Target: transcriptional regulator MraZ from Actinomycetes, possibly a single domain of it. Its sequence is MTDTDPNDSERERAFVGYGTHRPKLDDKGRLTIPARFRPGLSDGVVVCGWFTNTLSVFPEREFDALVRKVRPTANLSERHMAFFRLLVSGAEVQQLDSQGRISIPVSQRNYAGLGKDCVVNGLGERLEVWDADAWDRYSAENLPVFSEMEGTSLGIEF

Binder: a 64-residue minibinder, the first reference. Its sequence is SYAEIFVGMIGQNPDTWPEMLELLEEILEELREIIEENGGDEDLIEFYEIYKAMYEALKERVSS

Folding the sequences together gives this model.
Amino acid sequence: MTDTDPNDSERERAFVGYGTHRPKLDDKGRLTIPARFRPGLSDGVVVCGWFTNTLSVFPEREFDALVRKVRPTANLSERHMAFFRLLVSGAEVQQLDSQGRISIPVSQRNYAGLGKDCVVNGLGERLEVWDADAWDRYSAENLPVFSEMEGTSLGIEF
Amino acid sequence: SYAEIFVGMIGQNPDTWPEMLELLEEILEELREIIEENGGDEDLIEFYEIYKAMYEALKERVSS
């Protein structure tokens, strides 16, 4: 099998998209996913925190692949299971609703400091969700061309 | 890295971080002993390295 070196096909199957959007969080904690990202999320979605106090939105398949890297085997101690239970305790699979929305529980909204205005960045295999003010401060400090506070595109060329 | 993802997965519940750090310390000790006594195949070494990265990232967060 040598007809293109298609060695990364599994990563491409989890593709969601690139780009920056500014959706709003509604009063019930639902976030409308930008339409271009919805096909990659149509088979299940997991929302979880990211180490930098933002949220990530994964296709279920991508999330499951990550979790499998750390899942205890049958020979691991109860402490491995205790850790794993704590690690995945907030991971709930959901489907986009009929309007393309996901639900973000209060604990996740608090973790990411989400107000009504959000920024959603497509990172290829997942989305990243920021509070809009936090994103604007980050951008002003790290992306000087961004200081004019105009509408934003964060497309990444490869 | 995997560690950044996994630390974020528990981020909503920072009260659990000290317990998770202690669990990671014990898990790493057990894995290290297994690797030292039996040799580590590629999968086991990768598993150890992922857990070590989680530990180091979480330890930094607890200390700050």
């Amino acid at each position: 099998m040598t007809d293109t070196d298609p060695n990364d096909s599994e990563r491409e199957r989890a593709f969601v998209g690139y780009g920056t959007h500014r959706p709003k969080l509604d009063d019930k904690g639902r976030l409308t996913i930008p339409a271009r990202f919805r096909p990659g999320l149509s088979d299940g979605v997991v929302v979880c925190g990211w180490f930098t106090n933002t949220l990530s939105v994964f296709p279920e398949r991508e999330f499951d692949a990550l979790v499998r890297k750390v899942r205890p085997t049958a020979n691991l101690s109860e402490r491995h299971m205790a850790f794993f239970r704590l690690l995945v305790s907030g991971a709930e699979v959901q489907q986009l609703d009929s309007q393309g929305r996901i639900s973000i529980p209060v604990s996740q909204r608090n973790y990411a400091g989400l107000g009504k205005d959000c920024v959603v960045n497509g990172l290829g295999e997942r989305l990243e969700v920021w509070d809009a003010d936090a994103w604007d401060r980050y951008s002003a400090e790290n992306l000087p061309v961004f200081s004019e506070m105009e509408g934003t595109s964060l497309g990444i060329e490869f | 890295s995997y560690a950044e993802i996994f630390v974020g997965m528990i981020g909503q519940n920072p009260d659990t971080w000290p317990e998770m750090l202690e669990l990671l310390e014990e898990i790493l000790e057990e894995l290290r002993e297994i690797i030292e006594e039996n040799g580590g195949d590629e999968d086991l070494i990768e598993f150890y390295e992922i857990y070590k990265a989680m530990y180091e990232a979480l330890k930094e967060r607890v200390s700050s």

Every structure and every ranking below was computed by a model that judges predicted interfaces, and nothing here has been tested in the laboratory.

## Step 1: Met9Phe + Leu24Glu + Leu31Pro

Three swaps were made together, one in helix 1 and two in helix 2. The variant ranked far lower than the reference, which was kept. In the reference, the binder's Met9 lay against the target's Cys48, Phe63 and Leu87, and Leu24 touched the target's Phe83, while Leu31 had no lasting contact with the target. With the swaps in place, the model no longer settled on a trustworthy placement, so no new contacts can be read. Proline commonly disrupts a helix and glutamate is a poor neighbor for phenylalanine, so either may have contributed, but the three effects cannot be separated.

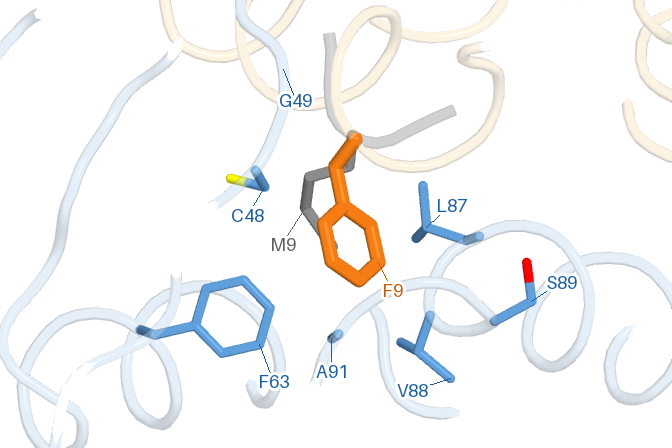
Close-up of Met9Phe with the variant laid onto the earlier design's pose, showing the old side chain in gray, the new one in orange and target residues including Cys48, Phe63 and Leu87 in blue. Dashes in these pictures mark polar contacts in a single prediction; only those that persist from model to model count as bonds in the text.

## Step 2: Met9Ala + Glu19Lys + Leu24Ile

This step returned to positions 9 and 24 and added position 19, also in helix 2. The variant again ranked far lower, and the reference did not change. Met9 and Leu24 had the contacts described above, and the binder's Glu19 rested on the target's Leu86. The predicted placement was again too uncertain to show what the new residues did. Alanine is much smaller than methionine and probably filled less of the space near Cys48, Phe63 and Leu87. That remains a suspicion, because two other swaps came with it.

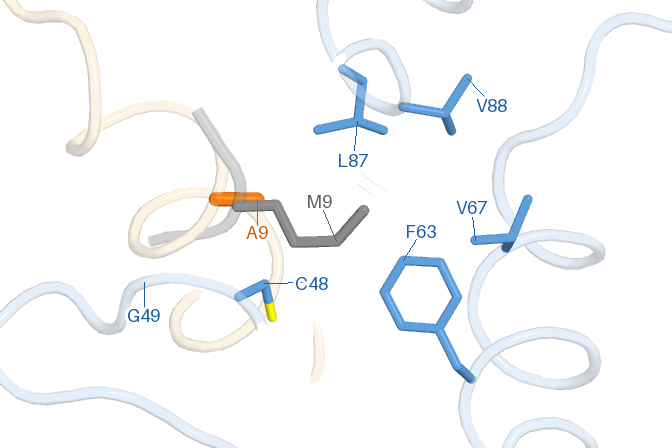
Close-up of Met9Ala, with target residues Cys48, Phe63, Val67 and Leu87 among those drawn.

## Step 3: Ile27Gln

A single swap was made in the middle of helix 2. It ranked far lower than the reference, which stayed in place. The binder's Ile27 had been in contact with the target's Arg79, His80 and Phe83. With glutamine there, the model gave no dependable placement of the binder. Since nothing else changed, the drop belongs to this swap. A likely reason is that glutamine's polar end suits the greasy surface of Phe83 less well than isoleucine does.

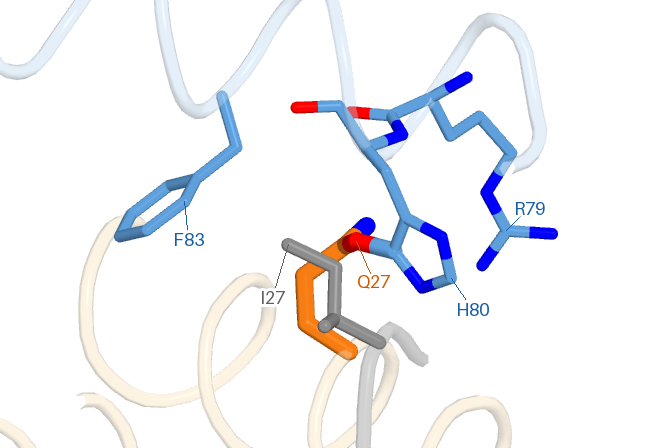
Close-up of Ile27Gln, with the target's Arg79, His80 and Phe83.

## Step 4: Gln12Asn

This swap, near the end of helix 1, shortened a side chain by one carbon and kept its amide. The variant ranked far higher and became the new reference. Gln12 had touched the target's Gln108 and Tyr111. Asn12 instead met Cys48, Gly90 and Ala91. Its backbone hydrogen-bonded with the backbone of the target's Gly49, and its side chain hydrogen-bonded to the backbone of Gly49 and Leu87. Nearby, the binder's Gly8 took over from Glu4 in a backbone hydrogen bond with the target's Phe51. The shorter amide may simply have been the better size for reaching the target's backbone here.

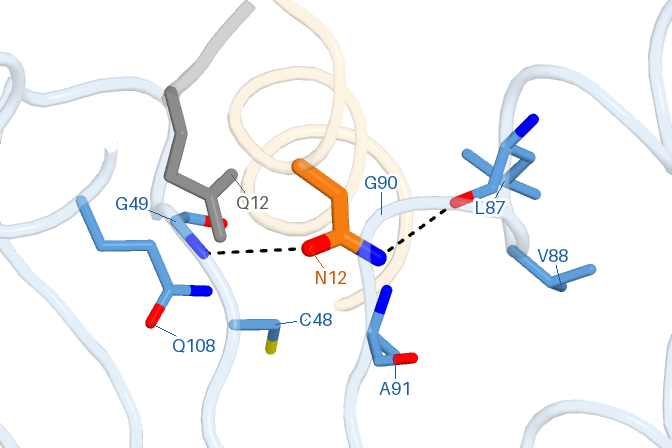
Close-up of Gln12Asn with the old binder laid onto the new pose, showing target residues including Cys48, Gly49, Leu87 and Gly90.

## Step 5: Tyr2Asp

This swap, at the start of helix 1, put a negative charge where there had been an aromatic ring. The variant ranked lower, by a plain rather than a large margin, and the step 4 design remained the reference. Tyr2 had covered the target's Leu66 and Lys69. Asp2 kept the contact with Lys69 and added a salt bridge to it, but no longer reached Leu66. The new charge pairing is sound chemistry, yet in this setting it may not have repaid the loss of the ring's contact with leucine.

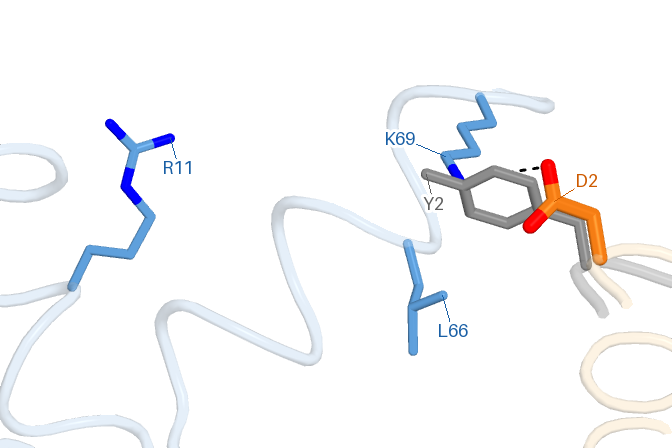
Close-up of Tyr2Asp, with the target's Arg11, Leu66 and Lys69.

## Step 6: Phe47Arg

Here an aromatic residue in helix 3 gave way to a long, positively charged one. The variant ranked far lower, and the reference was unchanged. Phe47 had rested on the target's Pro72 and Thr73. Arg47 lay against Val70 and Leu76, and its side chain hydrogen-bonded to the backbone of Val70 and Arg71. Judged at position 47 alone, that looks like a fair exchange, so the local contacts do not explain the fall. Elsewhere, the binder's Phe6 lost its contacts with the target's Leu66 and Lys69, which may be part of the reason.

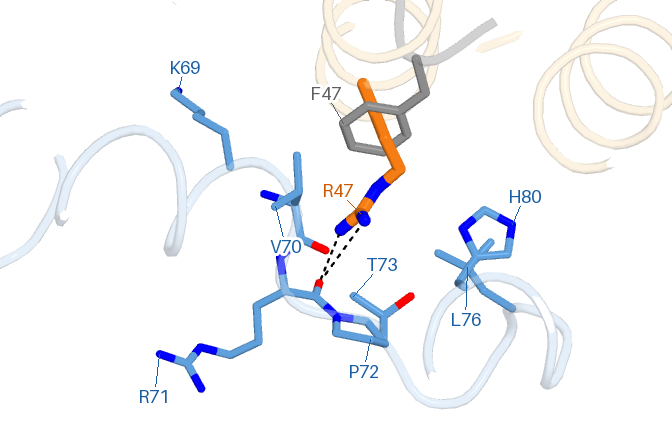
Close-up of Phe47Arg, with target residues Val70, Arg71, Pro72, Thr73 and Leu76 among those drawn.

## Step 7: Asn12Lys + Thr16Tyr + Ser63Asn

Three swaps were combined: one at the position changed in step 4, one in the loop after helix 1, and one near the end of helix 3. The set ranked far lower, so the reference held. Lys12 still touched the target's Gly49, and its side chain hydrogen-bonded to the backbone of Leu87 and Ser89. It lost the backbone hydrogen bond with Gly49 and the contacts with Cys48, Gly90 and Ala91. Tyr16 stayed on the target's Leu86, as Thr16 had, and position 63 had no lasting contact before or after. The longer, charged lysine may have fitted this spot less closely than asparagine, though the swaps were not tested apart.

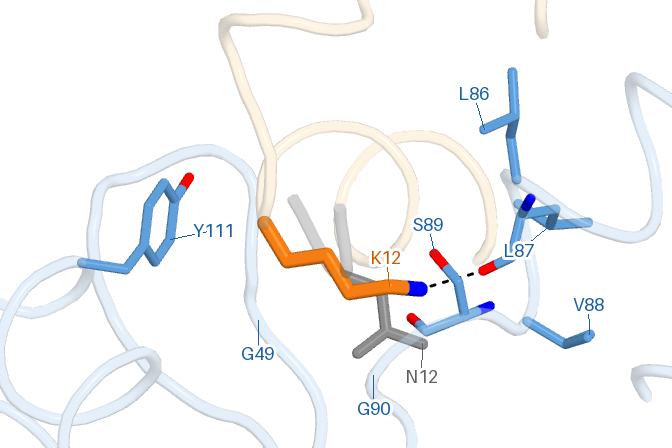
Close-up of Asn12Lys, with target residues Gly49, Leu87, Ser89 and Gly90 among those drawn.

## Step 8: Thr16Lys + Tyr51His + Arg61Lys

One loop position and two helix 3 positions were changed together. The variant ranked level with the reference, which was retained. Lys16 kept the contact with the target's Leu86. Tyr51 had touched Thr73 and Phe83 and hydrogen-bonded to Thr73, whereas His51 touched Val70 and Phe83. Arg61 had hydrogen-bonded to Asn53 and to the backbone of Phe51, and Lys61 kept only its contact with Phe51. Each new residue held on to at least one old neighbor, which may be why so little changed overall.

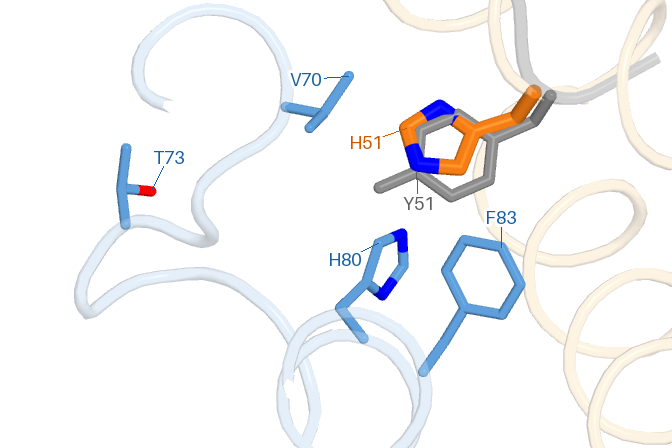
Close-up of Tyr51His, with the target's Val70, Thr73, His80 and Phe83.

## Step 9: Phe6Leu

This single swap in helix 1 replaced an aromatic side chain with a smaller greasy one. It ranked far lower, and the reference was kept. Phe6 had spanned four target residues: Leu66, Lys69, Val70 and Leu87. Leu6 touched only Val70. Farther away, the binder's Tyr51 and Glu30 lost hydrogen bonds to the target's Thr73 and His80. The simplest inference is that leucine was too small to cover the same patch in this design.

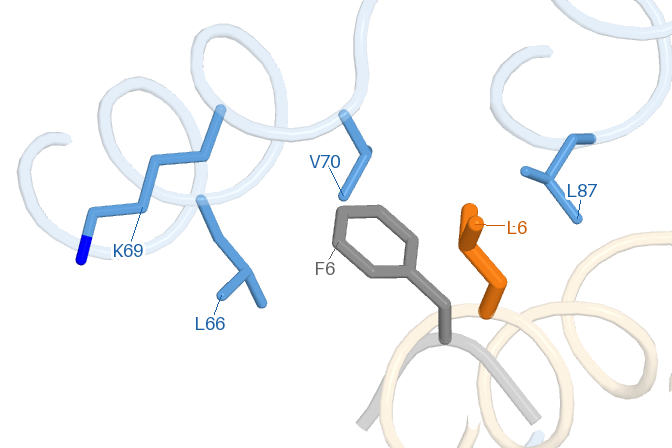
Close-up of Phe6Leu, with the target's Leu66, Lys69, Val70 and Leu87.

## Step 10: Tyr2Lys + Met54Arg + Arg61Gln

This step changed the start of helix 1 and two positions in helix 3. The variant ranked far lower than the reference, which carried on. Tyr2 had covered the target's Leu66 and Lys69, Met54 had touched Phe83, and Arg61 had made its hydrogen bonds to Asn53 and the backbone of Phe51. The model found no reliable placement for the new version. A lysine at position 2 would bring a positive charge toward the target's own Lys69, a plausible source of trouble, but the other two swaps could equally be involved.

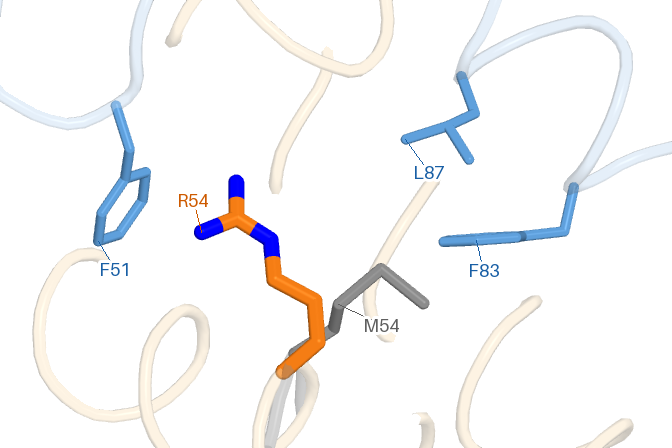
Close-up of Met54Arg with the variant laid onto the earlier design's pose, showing the target's Phe51, Phe83 and Leu87.

## Step 11: Phe47Tyr

A single hydroxyl group was added to the ring at position 47 in helix 3. The variant ranked far lower, leaving the reference as it was. Tyr47 actually had more local partners than Phe47. It touched the target's Lys69, Val70 and His80, and it hydrogen-bonded to His80 and to the backbone of Arg71, while the contacts with Pro72 and Thr73 were gone. Those gains do not account for the result. As in step 6, the binder's Phe6 lost its contacts with Leu66 and Lys69, so a disturbance in helix 1 may have mattered more than anything gained at position 47.

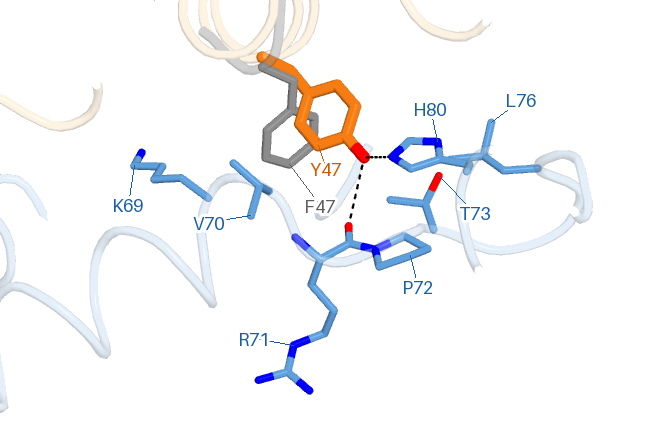
Close-up of Phe47Tyr with the old binder laid onto the new pose, showing target residues including Val70, Arg71, Pro72, Thr73 and His80.

## Step 12: Tyr51His

This step tested on its own a swap that had been part of step 8. The variant ranked about level, and the reference was not replaced. Tyr51 had touched the target's Thr73 and Phe83 and hydrogen-bonded to Thr73. His51 kept Phe83, added Val70, and hydrogen-bonded to His80. One polar contact was exchanged for another while the aromatic ring stayed near Phe83, which fits the small effect.

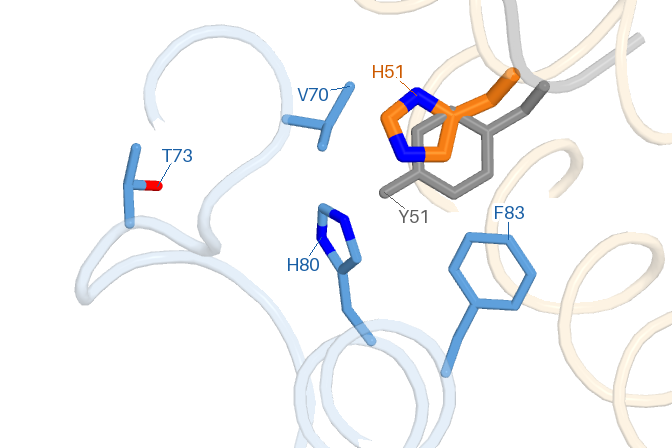
Close-up of Tyr51His tested alone, with the target's Val70, Thr73, His80 and Phe83.

## Step 13: Tyr2Asp + Phe47Arg + Arg61Lys

Two swaps already tried alone were joined here with one that had been part of step 8. The combination ranked higher and became the new reference. Asp2 again touched the target's Lys69 and formed a salt bridge with it. Arg47 again met Val70 and Leu76 and hydrogen-bonded to the backbone of Val70 and Arg71. Lys61 kept the contact with Phe51 but not the hydrogen bonds of Arg61.

Asp2 and Arg47 had each ranked lower alone, with these same contacts, so their local contacts cannot explain the reversal. One visible difference is that Phe6 kept its contacts with Leu66 and Lys69, which it had lost when Arg47 came alone, and also gained Val67. That may have helped, but the credit belongs to the set. Swaps do not always add up, and a residue that fails in one design may serve in another.

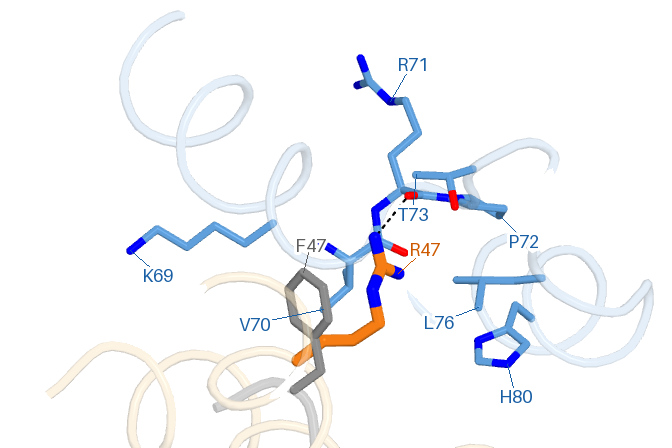
Close-up of Phe47Arg within the three-swap variant, with target residues Val70, Arg71, Pro72, Thr73 and Leu76 among those drawn.

## Step 14: Phe6Leu

The swap from step 9 was repeated on the new reference. This time the variant ranked about the same, and the reference stayed. Phe6 now touched the target's Leu66, Val67, Lys69, Val70 and Leu87. Leu6 kept Leu66, Lys69 and Val70, where in step 9 it had kept only Val70. Holding more of the patch may explain the milder outcome. There were losses too, since the binder's Met9 no longer touched Trp50 or Leu87.

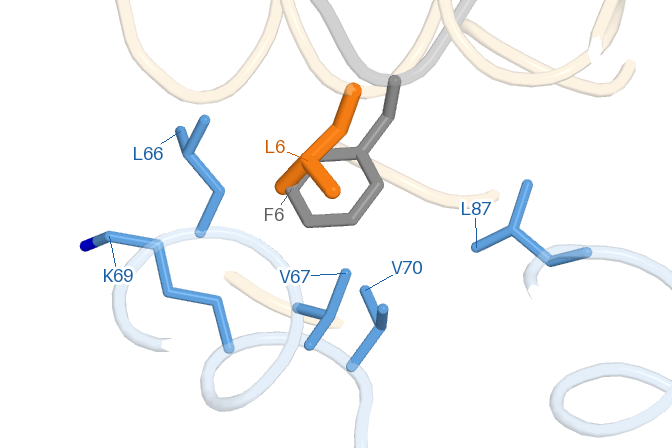
Close-up of Phe6Leu on the newer reference, with the target's Leu66, Val67, Lys69, Val70 and Leu87.

## Step 15: Glu4Tyr

This swap in helix 1 replaced a negative charge with a large aromatic side chain. The variant ranked on a par with the reference, which was kept. Glu4 had only a slight contact with the target's Trp50. Tyr4 was also lightly placed, grazing Trp50 and Arg126. A position that meets the target so little probably has little influence, whichever of these two residues it carries.

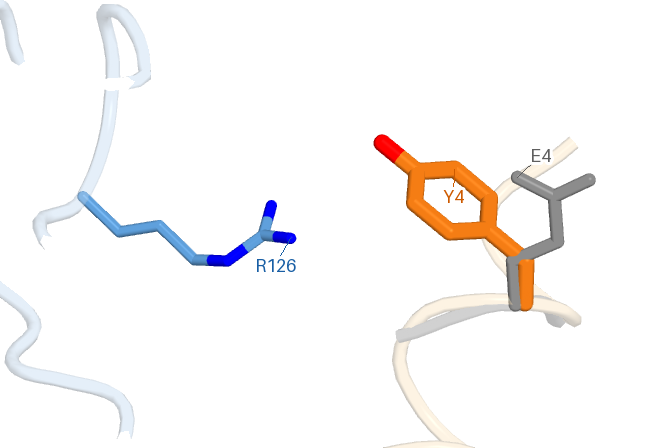
Close-up of Glu4Tyr, with the target's Arg126.

## Step 16: Thr16Lys

Another swap from step 8 was tested alone, in the loop between helices 1 and 2. It ranked neither clearly higher nor clearly lower, and the reference stood. Both Thr16 and Lys16 lay against the target's Leu86, and no other contact was seen to change. The carbon chain of lysine can probably cover leucine about as well as threonine does.

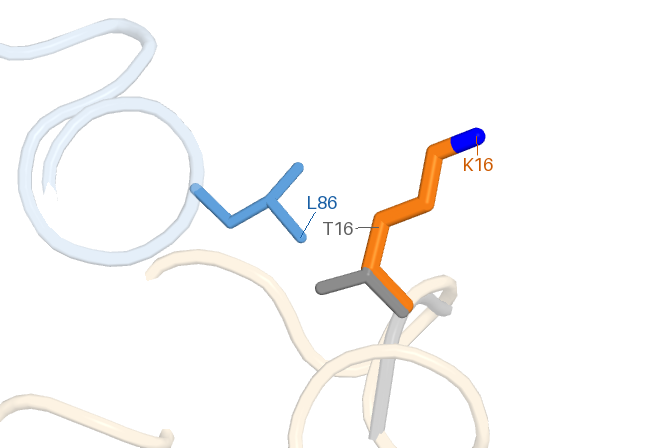
Close-up of Thr16Lys, with the target's Leu86.

## Step 17: Leu58Glu

This swap put a charged residue in place of a greasy one in helix 3. The variant ranked far lower, and the reference was retained. Leu58 had only a faint contact with the target's Phe51, and after the swap the binder's placement could not be trusted. So slight a contact does not explain so large a fall. Leu58 may matter more to the binder's own fold, where a buried charge would be costly, but the contacts cannot confirm this.

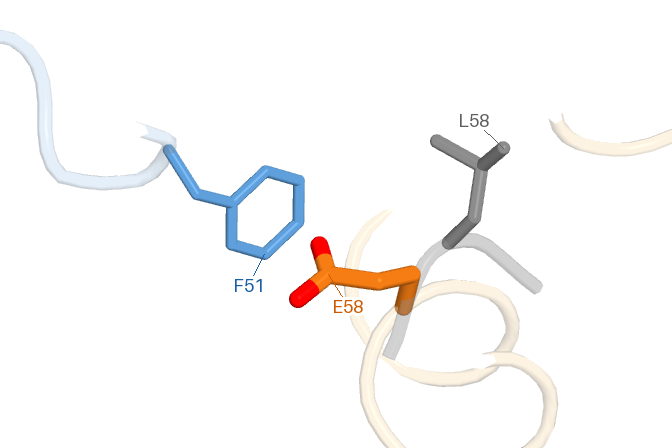
Close-up of Leu58Glu with the variant laid onto the earlier design's pose, showing the target's Phe51.

## Step 18: Asn12Met + Thr16Leu + Arg47Ile

Three polar or charged residues became greasy ones, in helix 1, the following loop and helix 3. The set ranked far lower, and the reference remained. Met12 touched the target's Cys48, Gly49, Gly90 and Ala91, but every hydrogen bond made by Asn12 was gone. Ile47 only grazed Lys69, where Arg47 had bonded to the backbone of Val70 and Arg71. Leu16 still met Leu86. Greasy side chains cannot replace hydrogen bonds to the target's backbone, a likely cost at both 12 and 47, though the two were not separated.

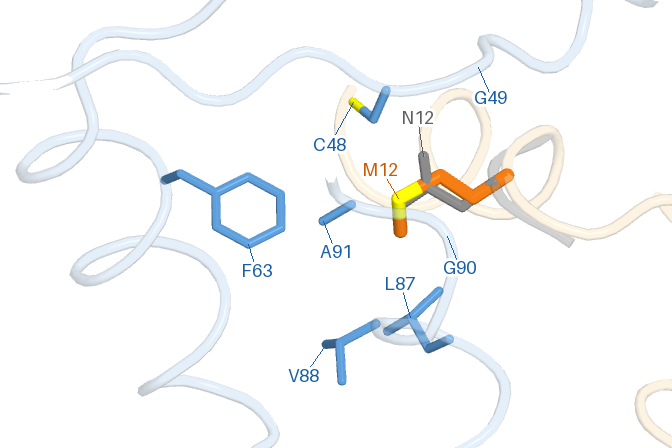
Close-up of Asn12Met, with target residues Cys48, Gly49, Leu87, Gly90 and Ala91 among those drawn.

## Step 19: Glu26Arg

This swap in helix 2 reversed a charge. The variant ranked about the same, and the reference was not displaced. Glu26 had touched the target's Arg79 and formed a salt bridge with it. Arg26 stayed in contact but lost the salt bridge, and the binder's Glu30 lost its hydrogen bond to the backbone of Ser77. Two like charges side by side would normally be unwelcome, and the contacts do not show why the ranking held. One possibility is that arginine's long chain still gave useful contact.

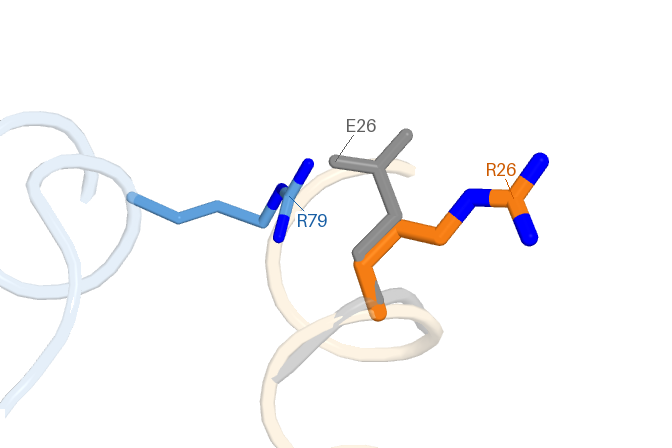
Close-up of Glu26Arg, with the target's Arg79.

## The best design

The best design overall was the one from step 13, which differs from the start by Tyr2Asp, Gln12Asn, Phe47Arg and Arg61Lys. It ranked far higher than the starting design, and its predicted interface was a confident one. Its sequence is SDAEIFVGMIGNNPDTWPEMLELLEEILEELREIIEENGGDEDLIERYEIYKAMYEALKEKVSS

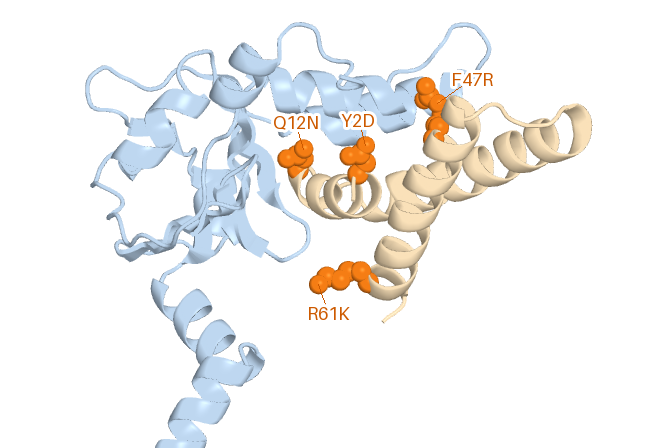
The whole final complex, with the target in pale blue, the binder in pale orange, and the side chains that differ from the start as orange spheres.

## What this target wants from a binder

The predictions favor a greasy core on helices 1 and 2. Ile27, facing the target's Arg79, His80 and Phe83, has the clearest support, since glutamine there ranked far lower on its own. Met9 and Leu24 sit in similar surroundings and look worth keeping, but their replacements were only tried in groups. Phe6 covers a broad patch around Leu66, Lys69 and Val70. Leucine was costly there in one design and harmless in a later one, so the size needed depends on the rest of the binder.

At position 12, the predictions favor a short polar side chain that can reach the backbone of the target's Gly49 and Leu87. Asparagine clearly outranked glutamine, and lysine and methionine both appeared in sets that ranked far lower.

Positions 2 and 47 are best considered together with their surroundings. Aspartate at 2 can pair with the target's Lys69, and arginine at 47 can reach the backbone of Val70 and Arg71, yet each ranked lower alone and the gain came only in combination with Lys61. Tyrosine at 47 also ranked far lower alone, and isoleucine did so as part of a set. A lysine at 2, facing Lys69, is best avoided on general grounds, although it was tested only in company.

Other positions are more forgiving. Swaps at 4, 16, 26 and 51 made little difference alone, which leaves room there to adjust other properties. Weak contact does not guarantee freedom, however: Leu58 hardly met the target, yet glutamate there ranked far lower. The predictions therefore advise against placing charge at greasy helix positions, even those that seem to lie outside the interface.